User: The target is the phosphocarrier protein HPr from Bacillota.

Target sequence: MKQATLKLTNRLGLHARPAAQFVQTAAKFSSKVTLTGNNKTVDAKSVLSVMTMGLTGGMEVTLIAEGEDEAACIAALSELIESQFGEE

Starting nanobody sequence: QVQLVESGGGSVQAGGSLRLSCAASGYISKDMRIAWFRQAPGKGDERVAVIFLGVDVTNYADSVKGRFTISQDNAKNTVYLQMNSLKPEDTALYYCASRDFSKDSGGEENWGQGTQVTVSS

Folding the sequences together gives this model.
């Protein structure tokens, strides 16, 4: 199991386009991935679940990955969040 | 341990294209990330593109998004950086670095020596 806690820095948070990018990236890994934030925990591979969390800029999120590629999965998703999904 | 050798640098006019190569030899893991960095004169290092080899997941810096494309050729153990619509501000020493996420200790970063890209207006 690998875990990372990060702050969303893009102004609008994890809305439609960033949510799609996040889920598409998570889906490429075989690990089970959960996303926690805004008092909700969801499957990070479900775009509908992620979009309905109501995550906005400045909120803290926790990623948990468990599986064969868990370390690379956490690194890739953390880097995507830190890159602000190509947004400000 | 992996060894990285960059090639493909050179001089080009603004609007032009170049393709850089990062040839990897030695141990290569499916959980390895290869990144392209650049260092322009008087500036710190900027990570411009990354690829996670086993899953082919890529990410780009905003400064190059839409113009640069990172890719891999597994048969040649080579990662490419296709640079299109080059601008003078892309002038820099470009180098690749690797990290192996399959190791308990997180692996060590390995760096190439770099290849110079010069874009004239």

Reply: The structures and binding effects here are model predictions, so experiments might show something different.

User: With residues numbered sequentially along each chain, what does glutamine in place of the binder's Val55 do?

Reply: Val55, in CDR2, rests against the target's Lys28 and Phe29. Predicted affinity stays about the same, so the starting design remains the reference, the best so far on which substitutions are made. Gln55 moves to the target's Ala72 as the binder shifts. Some packing is lost, while new hydrogen bonds reach the target's Thr25 and Lys28 and a salt bridge reaches its Arg17. These changes may cancel out.

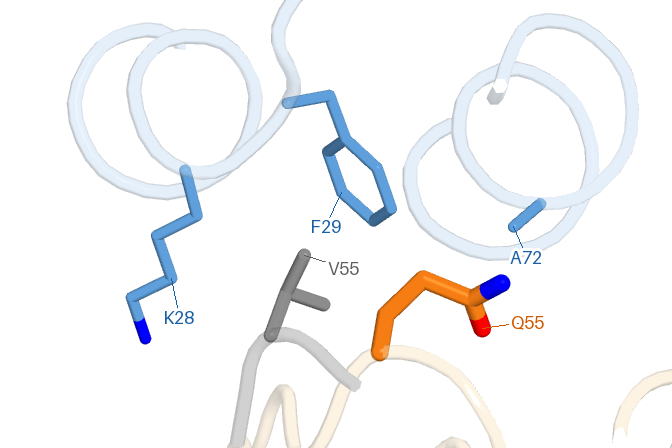
Glutamine in place of Val55, with the old side chain gray, the new one orange and the target's Lys28, Phe29 and Ala72 blue. The close-ups each come from a single predicted structure, whose polar contacts are dashed; some don't hold up in repeat predictions, and the text doesn't count them.

User: What about leucine in place of Arg33 and tyrosine in place of Asn59?

Reply: Arg33, in CDR1, forms a salt bridge with the target's Glu79, while Asn59, in CDR2, grazes its Glu79, Leu80 and Ser83. The design ranks far worse and is dropped. No reliable binding pose emerges, so the lost charge and the added bulk cannot be told apart as causes.

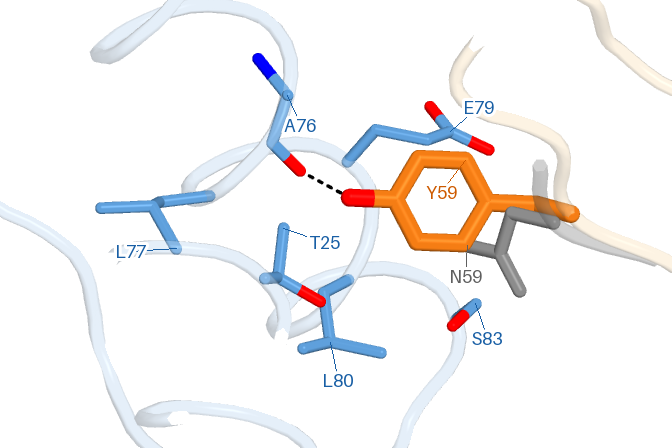
Tyrosine in place of Asn59, with target residues including Glu79, Leu80 and Ser83.

User: And asparagine in place of Asp31, with tyrosine in place of Gly54?

Reply: Asp31, in CDR1, only brushes the target's Glu68, Asp69 and Ala72, and Gly54, in CDR2, has no steady contact. The pair is predicted to strengthen binding, and this design becomes the reference. Asn31 lies against the target's Ala72, while Tyr54 leans on its Lys28 and hydrogen bonds to that residue's backbone. The pose shifts, costing the binder's Arg33 its salt bridge. Removing a negative charge beside an acidic loop may help, as may the tyrosine's contacts, but neither is isolated.

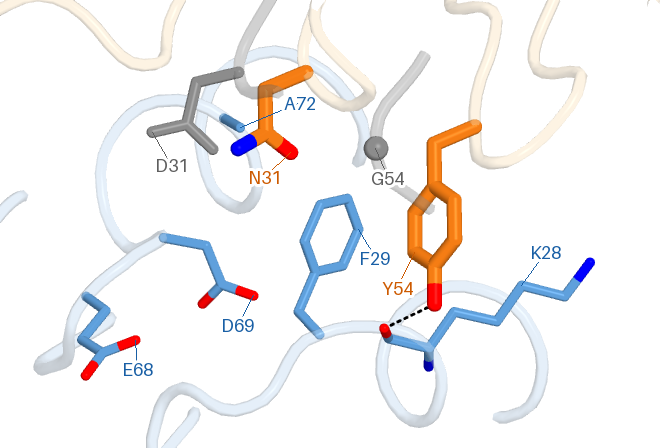
Asparagine in place of Asp31 and tyrosine in place of Gly54, with the target's Lys28, Phe29, Glu68, Asp69 and Ala72.

User: What happens with leucine in place of Asn59?

Reply: In the reference, Asn59 hydrogen bonds to the target's Glu79 and touches its Ser83. Predicted affinity decreases, so asparagine stays. Leu59 still meets Glu79, but its side chain cannot hydrogen bond, which probably makes it a poorer neighbor for a carboxylate. The binder also shifts, gaining contacts at the target's Glu68 and Asp69 while its own Val50 and Phe52 leave Glu79.

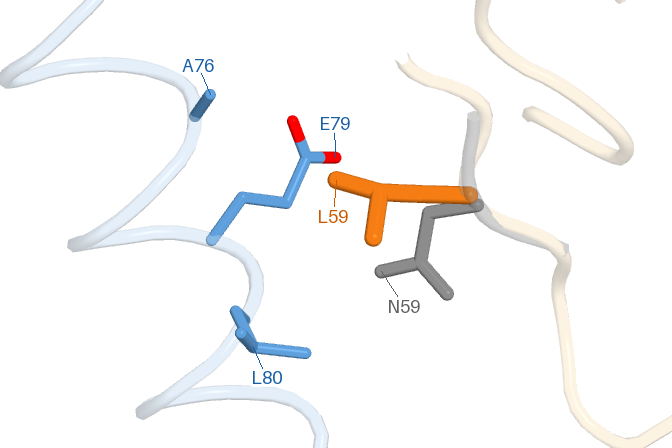
Leucine in place of Asn59, with the old binder laid onto the new pose beside the target's Ala76, Glu79 and Leu80.

User: How does alanine in place of Val55 fare?

Reply: Val55 now touches the target's Thr25, Lys28 and Phe29. The design is predicted to bind more tightly and becomes the reference. Ala55 keeps Lys28 and Phe29. In the shifted pose, the binder's Lys30 gains a salt bridge with the target's Glu68, and its Asn31 bonds to that residue's backbone, though some packing at the target's Glu79 and Leu80 goes. The smaller side chain may let CDR1 settle against the acidic loop.

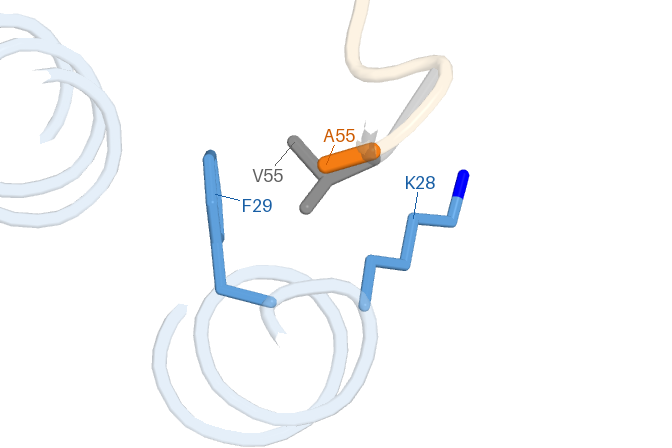
Alanine in place of Val55, with the old binder laid onto the new pose beside the target's Lys28 and Phe29.

User: What about alanine in place of Arg33, histidine in place of Asn59 and tyrosine in place of Phe101?

Reply: In this reference, Arg33 again pairs with the target's Glu79, which Asn59 hardly reaches. Phe101, in CDR3, covers the target's Ala71 and Ala75. Predicted affinity increases, and all three substitutions enter the reference. His59 lies against Glu79 and hydrogen bonds to the backbone of the target's Ala76, Tyr101 covers the same alanines as before, and Ala33 has no steady contact. The histidine's bond is a plausible contributor, though no substitution can be credited alone. The Arg33 salt bridge appears dispensable here.

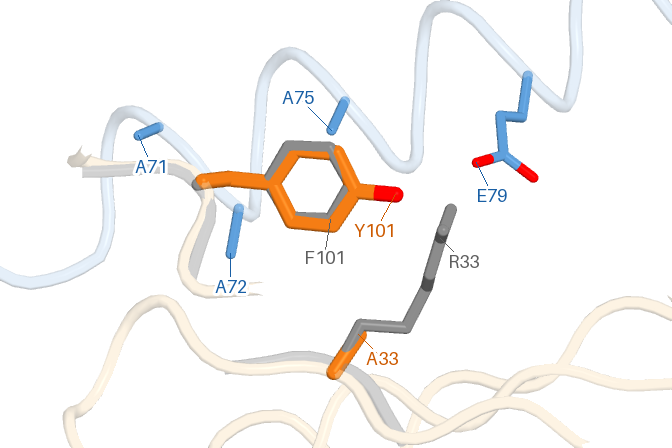
Tyrosine in place of Phe101 and alanine in place of Arg33, with the target's Ala71, Ala72, Ala75 and Glu79.

User: What follows from glycine in place of Asn31, asparagine in place of Asp56 and aspartate in place of His59?

Reply: Asn31 now hydrogen bonds to the target's backbone at Glu68, Ala71 and Ala72. Asp56, in CDR2, skims the target's Lys28, and His59 holds its Ala76 and Glu79. This is a far poorer predicted binder, and the reference stands. There is no dependable pose to inspect. Glycine lacks a side chain for those bonds, and Asp59 could repel Glu79, so either might contribute.

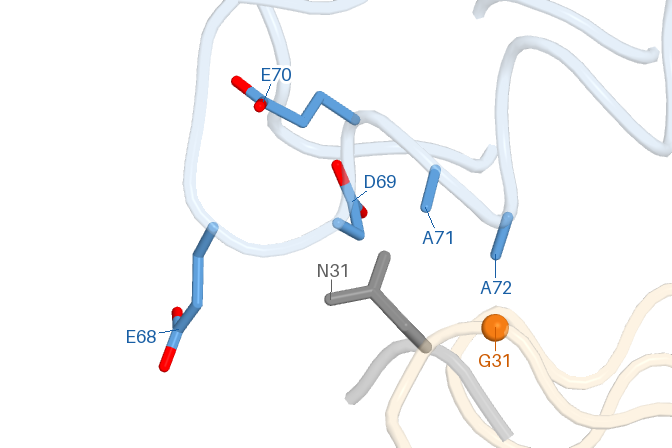
Glycine in place of Asn31, with the target's Glu68 through Ala72.

User: And glutamate in place of Asp56?

Reply: Asp56 has only glancing contact with the target's Lys28. The design ranks about the same, so aspartate is retained. Glu56 hardly reaches Lys28 either, although the binder's His59 picks up the target's Leu80. Keeping the same charge at the edge of the interface probably changes little.

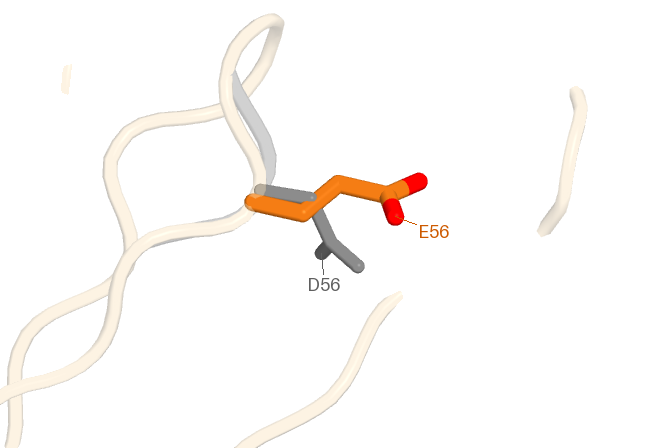
Glutamate in place of Asp56, with no target residue close enough to be drawn.

User: What does tryptophan in place of Tyr101 do?

Reply: Tyr101 sits over the target's Ala71 and Ala75. Predicted binding is essentially unchanged, and the reference keeps tyrosine. Trp101 covers the same residues, suggesting that a single ring already spans this small patch of helix.

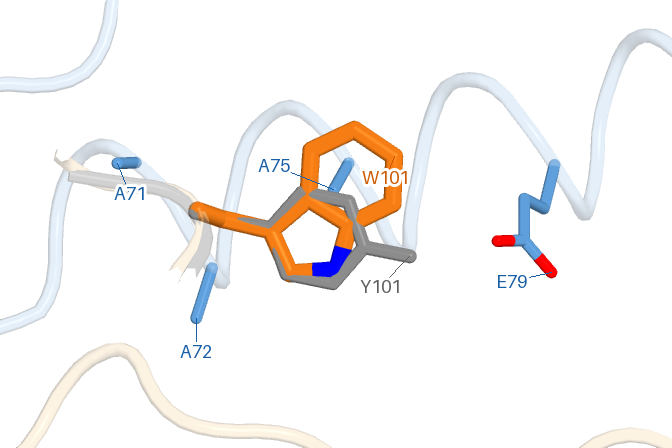
Tryptophan in place of Tyr101, with the target's Ala71, Ala72, Ala75 and Glu79.

User: How about arginine in place of Lys30, leucine in place of Phe52 and tryptophan in place of Ala55?

Reply: Lys30, in CDR1, pairs with the target's Glu68. Phe52, in CDR2, lies across the target's Ala72, Ala75 and Ala76, and Ala55 meets its Lys28 and Phe29. The combination is predicted to weaken binding greatly and is set aside. The binder cannot be placed with confidence. Tryptophan may crowd its site, or leucine may cover the helix poorly, but the effects are not separated.

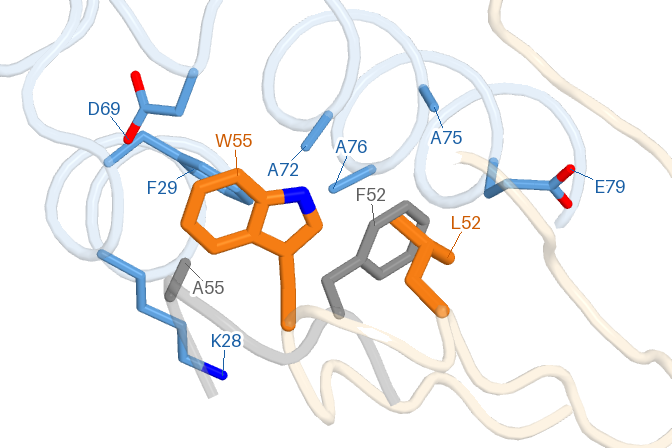
Leucine in place of Phe52 and tryptophan in place of Ala55, with target residues including Lys28, Phe29, Ala72, Ala75 and Ala76.

User: What about isoleucine in place of Asn31 and asparagine in place of Tyr54?

Reply: Asn31 bonds to the target's backbone where the acidic loop enters the helix, and Tyr54 now rests on the target's Asp69. Predicted affinity decreases sharply, so neither substitution is kept. No trustworthy pose results. Isoleucine's side chain cannot hydrogen bond, a likely cost, though losing the tyrosine ring may also matter.

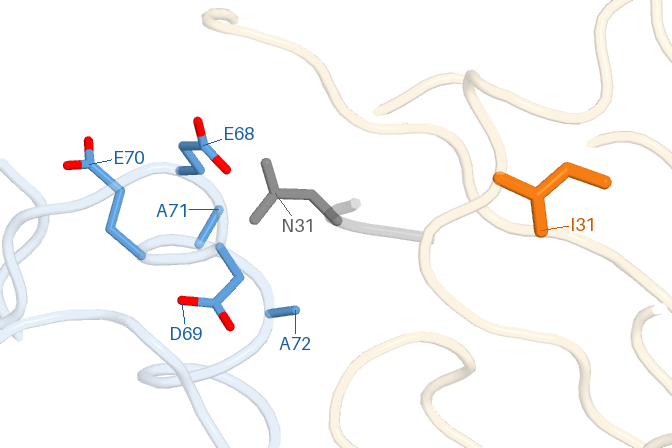
Isoleucine in place of Asn31, laid onto the reference pose beside the target's Glu68 through Ala72.

User: And leucine in place of Asn31, on its own?

Reply: Besides making its backbone bonds, Asn31 nestles against the target's Asp69, Ala71 and Ala72. The design is predicted to bind far more weakly, and asparagine stays. The pose is uncertain, but leucine is close to asparagine in size, which points to the missing polar amide as the problem.

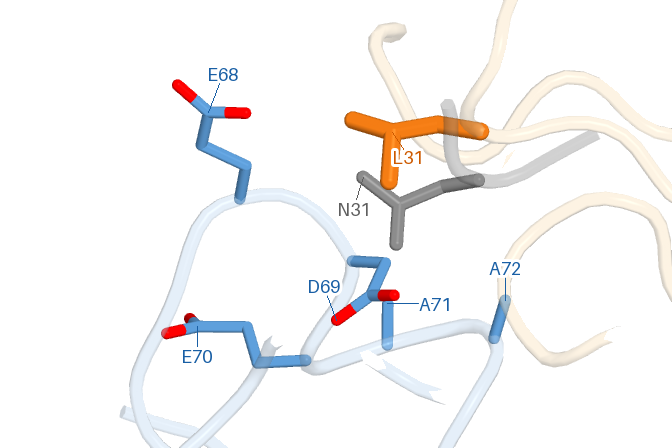
Leucine in place of Asn31, laid onto the reference pose beside the target's Glu68 through Ala72.

User: What happens with methionine in place of both Asn31 and Ser102?

Reply: Asn31 holds the junction of the target's loop and helix, while Ser102, in CDR3, just grazes the target's Ala71. This design ranks far worse, leaving the reference unchanged. It has no reliable pose. Methionine's flexibility probably cannot make up for the amide's hydrogen bonds, although Met102 may share the blame.

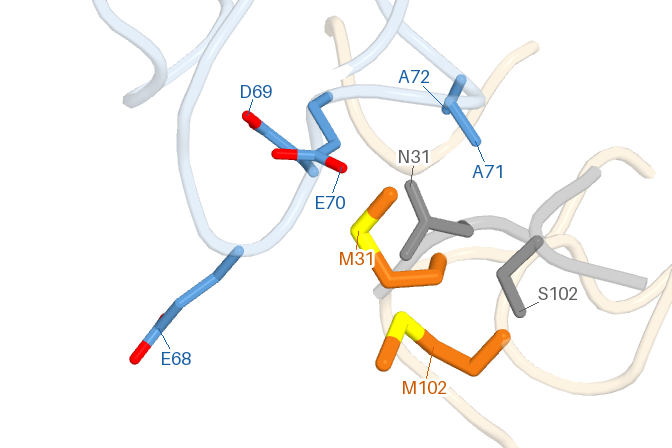
Methionine in place of Asn31 and Ser102, laid onto the reference pose beside the target's Glu68 through Ala72.

User: How does glycine in place of Phe52 fare?

Reply: Phe52 covers the target's Ala72, Ala75 and Ala76. The substitution is predicted to weaken binding severely and is not carried forward. No clear pose emerges. Alanines leave a flat, nonpolar helix face that suits a broad ring, and glycine probably leaves that face uncovered while also loosening CDR2.

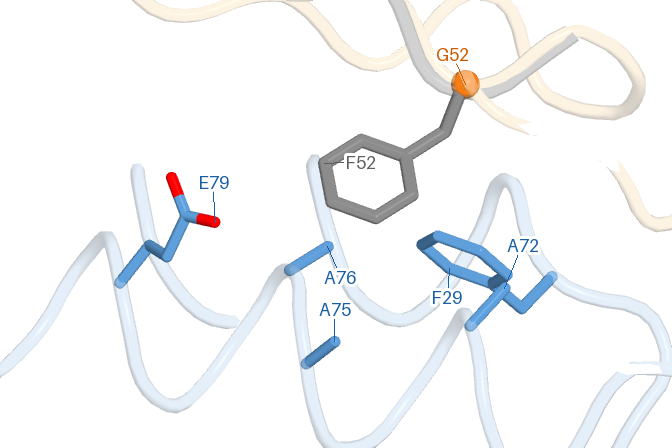
Glycine in place of Phe52, laid onto the reference pose beside the target's Phe29, Ala72, Ala75, Ala76 and Glu79.

User: What about histidine in place of Asn31?

Reply: Asn31 bonds to the backbone of the target's Glu68, Ala71 and Ala72. The histidine design is a much poorer predicted binder, so the reference holds. His31 keeps the Glu68 bond and touches the target's Asp69 and Ala71, but the bonds to the alanines disappear. A new hydrogen bond from the binder's Tyr101 to the target's Glu79 apparently does not compensate. Polarity alone seems insufficient, with the amide's size and geometry mattering too.

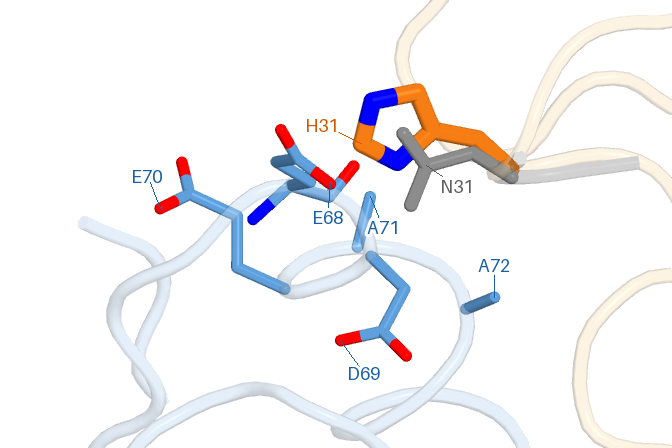
Histidine in place of Asn31, with the target's Glu68 through Ala72.

User: And isoleucine in place of Phe52, arginine in place of Tyr54 and asparagine in place of Tyr101?

Reply: Phe52 and Tyr101 cover the target's helical alanines, and Tyr54 touches its Asp69. Predicted affinity decreases steeply, and the substitutions are discarded. Without a dependable pose, contacts cannot explain the result. Losing the aromatic rings plausibly costs more than any attraction between arginine and the acidic loop could repay.

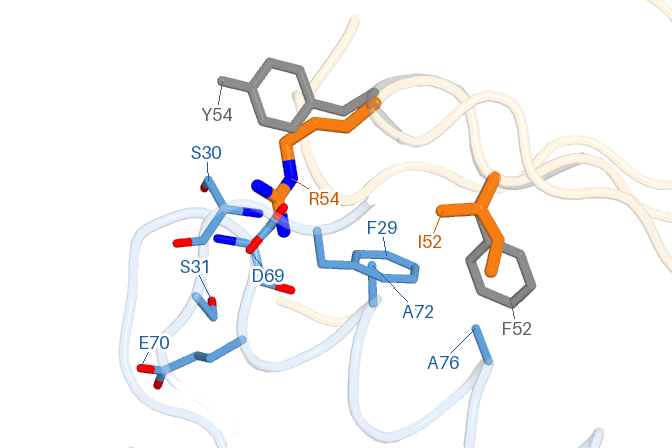
Isoleucine in place of Phe52 and arginine in place of Tyr54, laid onto the reference pose beside target residues including Phe29, Asp69, Ala72 and Ala76.

User: Which design is best overall, and what does this target want from a binder?

Reply: The best carries Asn31, Ala33, Tyr54, Ala55, His59 and Tyr101. It ranks far better than the start, and its interface is confidently predicted.

Final sequence: QVQLVESGGGSVQAGGSLRLSCAASGYISKNMAIAWFRQAPGKGDERVAVIFLYADVTHYADSVKGRFTISQDNAKNTVYLQMNSLKPEDTALYYCASRDYSKDSGGEENWGQGTQVTVSS

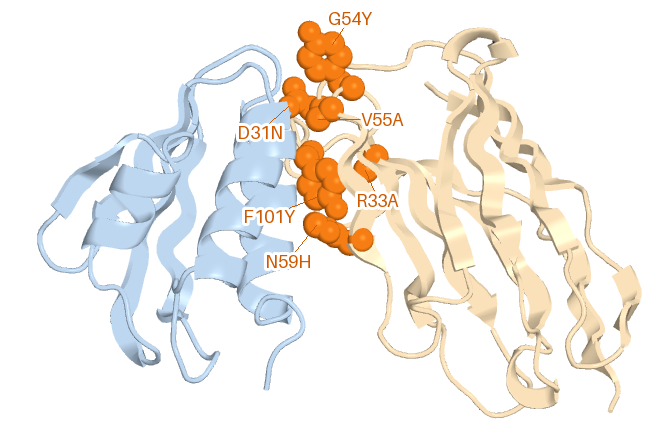
The whole final complex, with the target pale blue, the binder pale orange and the side chains that differ from the start as orange spheres.

The predictions favor asparagine at binder position 31, bonding to the backbone where the target's acidic loop meets its helix, and phenylalanine at 52, covering that helix's alanines. These have the clearest support from single substitutions. An aromatic ring at 101 extends the cover, with tyrosine and tryptophan about equal, and a small alanine suits 55, beside the target's Lys28 and Phe29.

Around this core, the binder's Lys30 and framework Arg47 form salt bridges with the target's Glu68 and Glu79, respectively. The binder's His59 bonds to the target's Ala76 backbone, its Tyr54 meets the target's Asp69, and its Val57 rests on the target's Thr25, Lys28 and Phe29, though their individual contributions are not isolated.

The predictions argue against nonpolar side chains or histidine at 31, stripping the side chain from 52, and leucine at 59. Tryptophan at 55 and aspartate or tyrosine at 59 are also suspect, but appear only alongside other substitutions.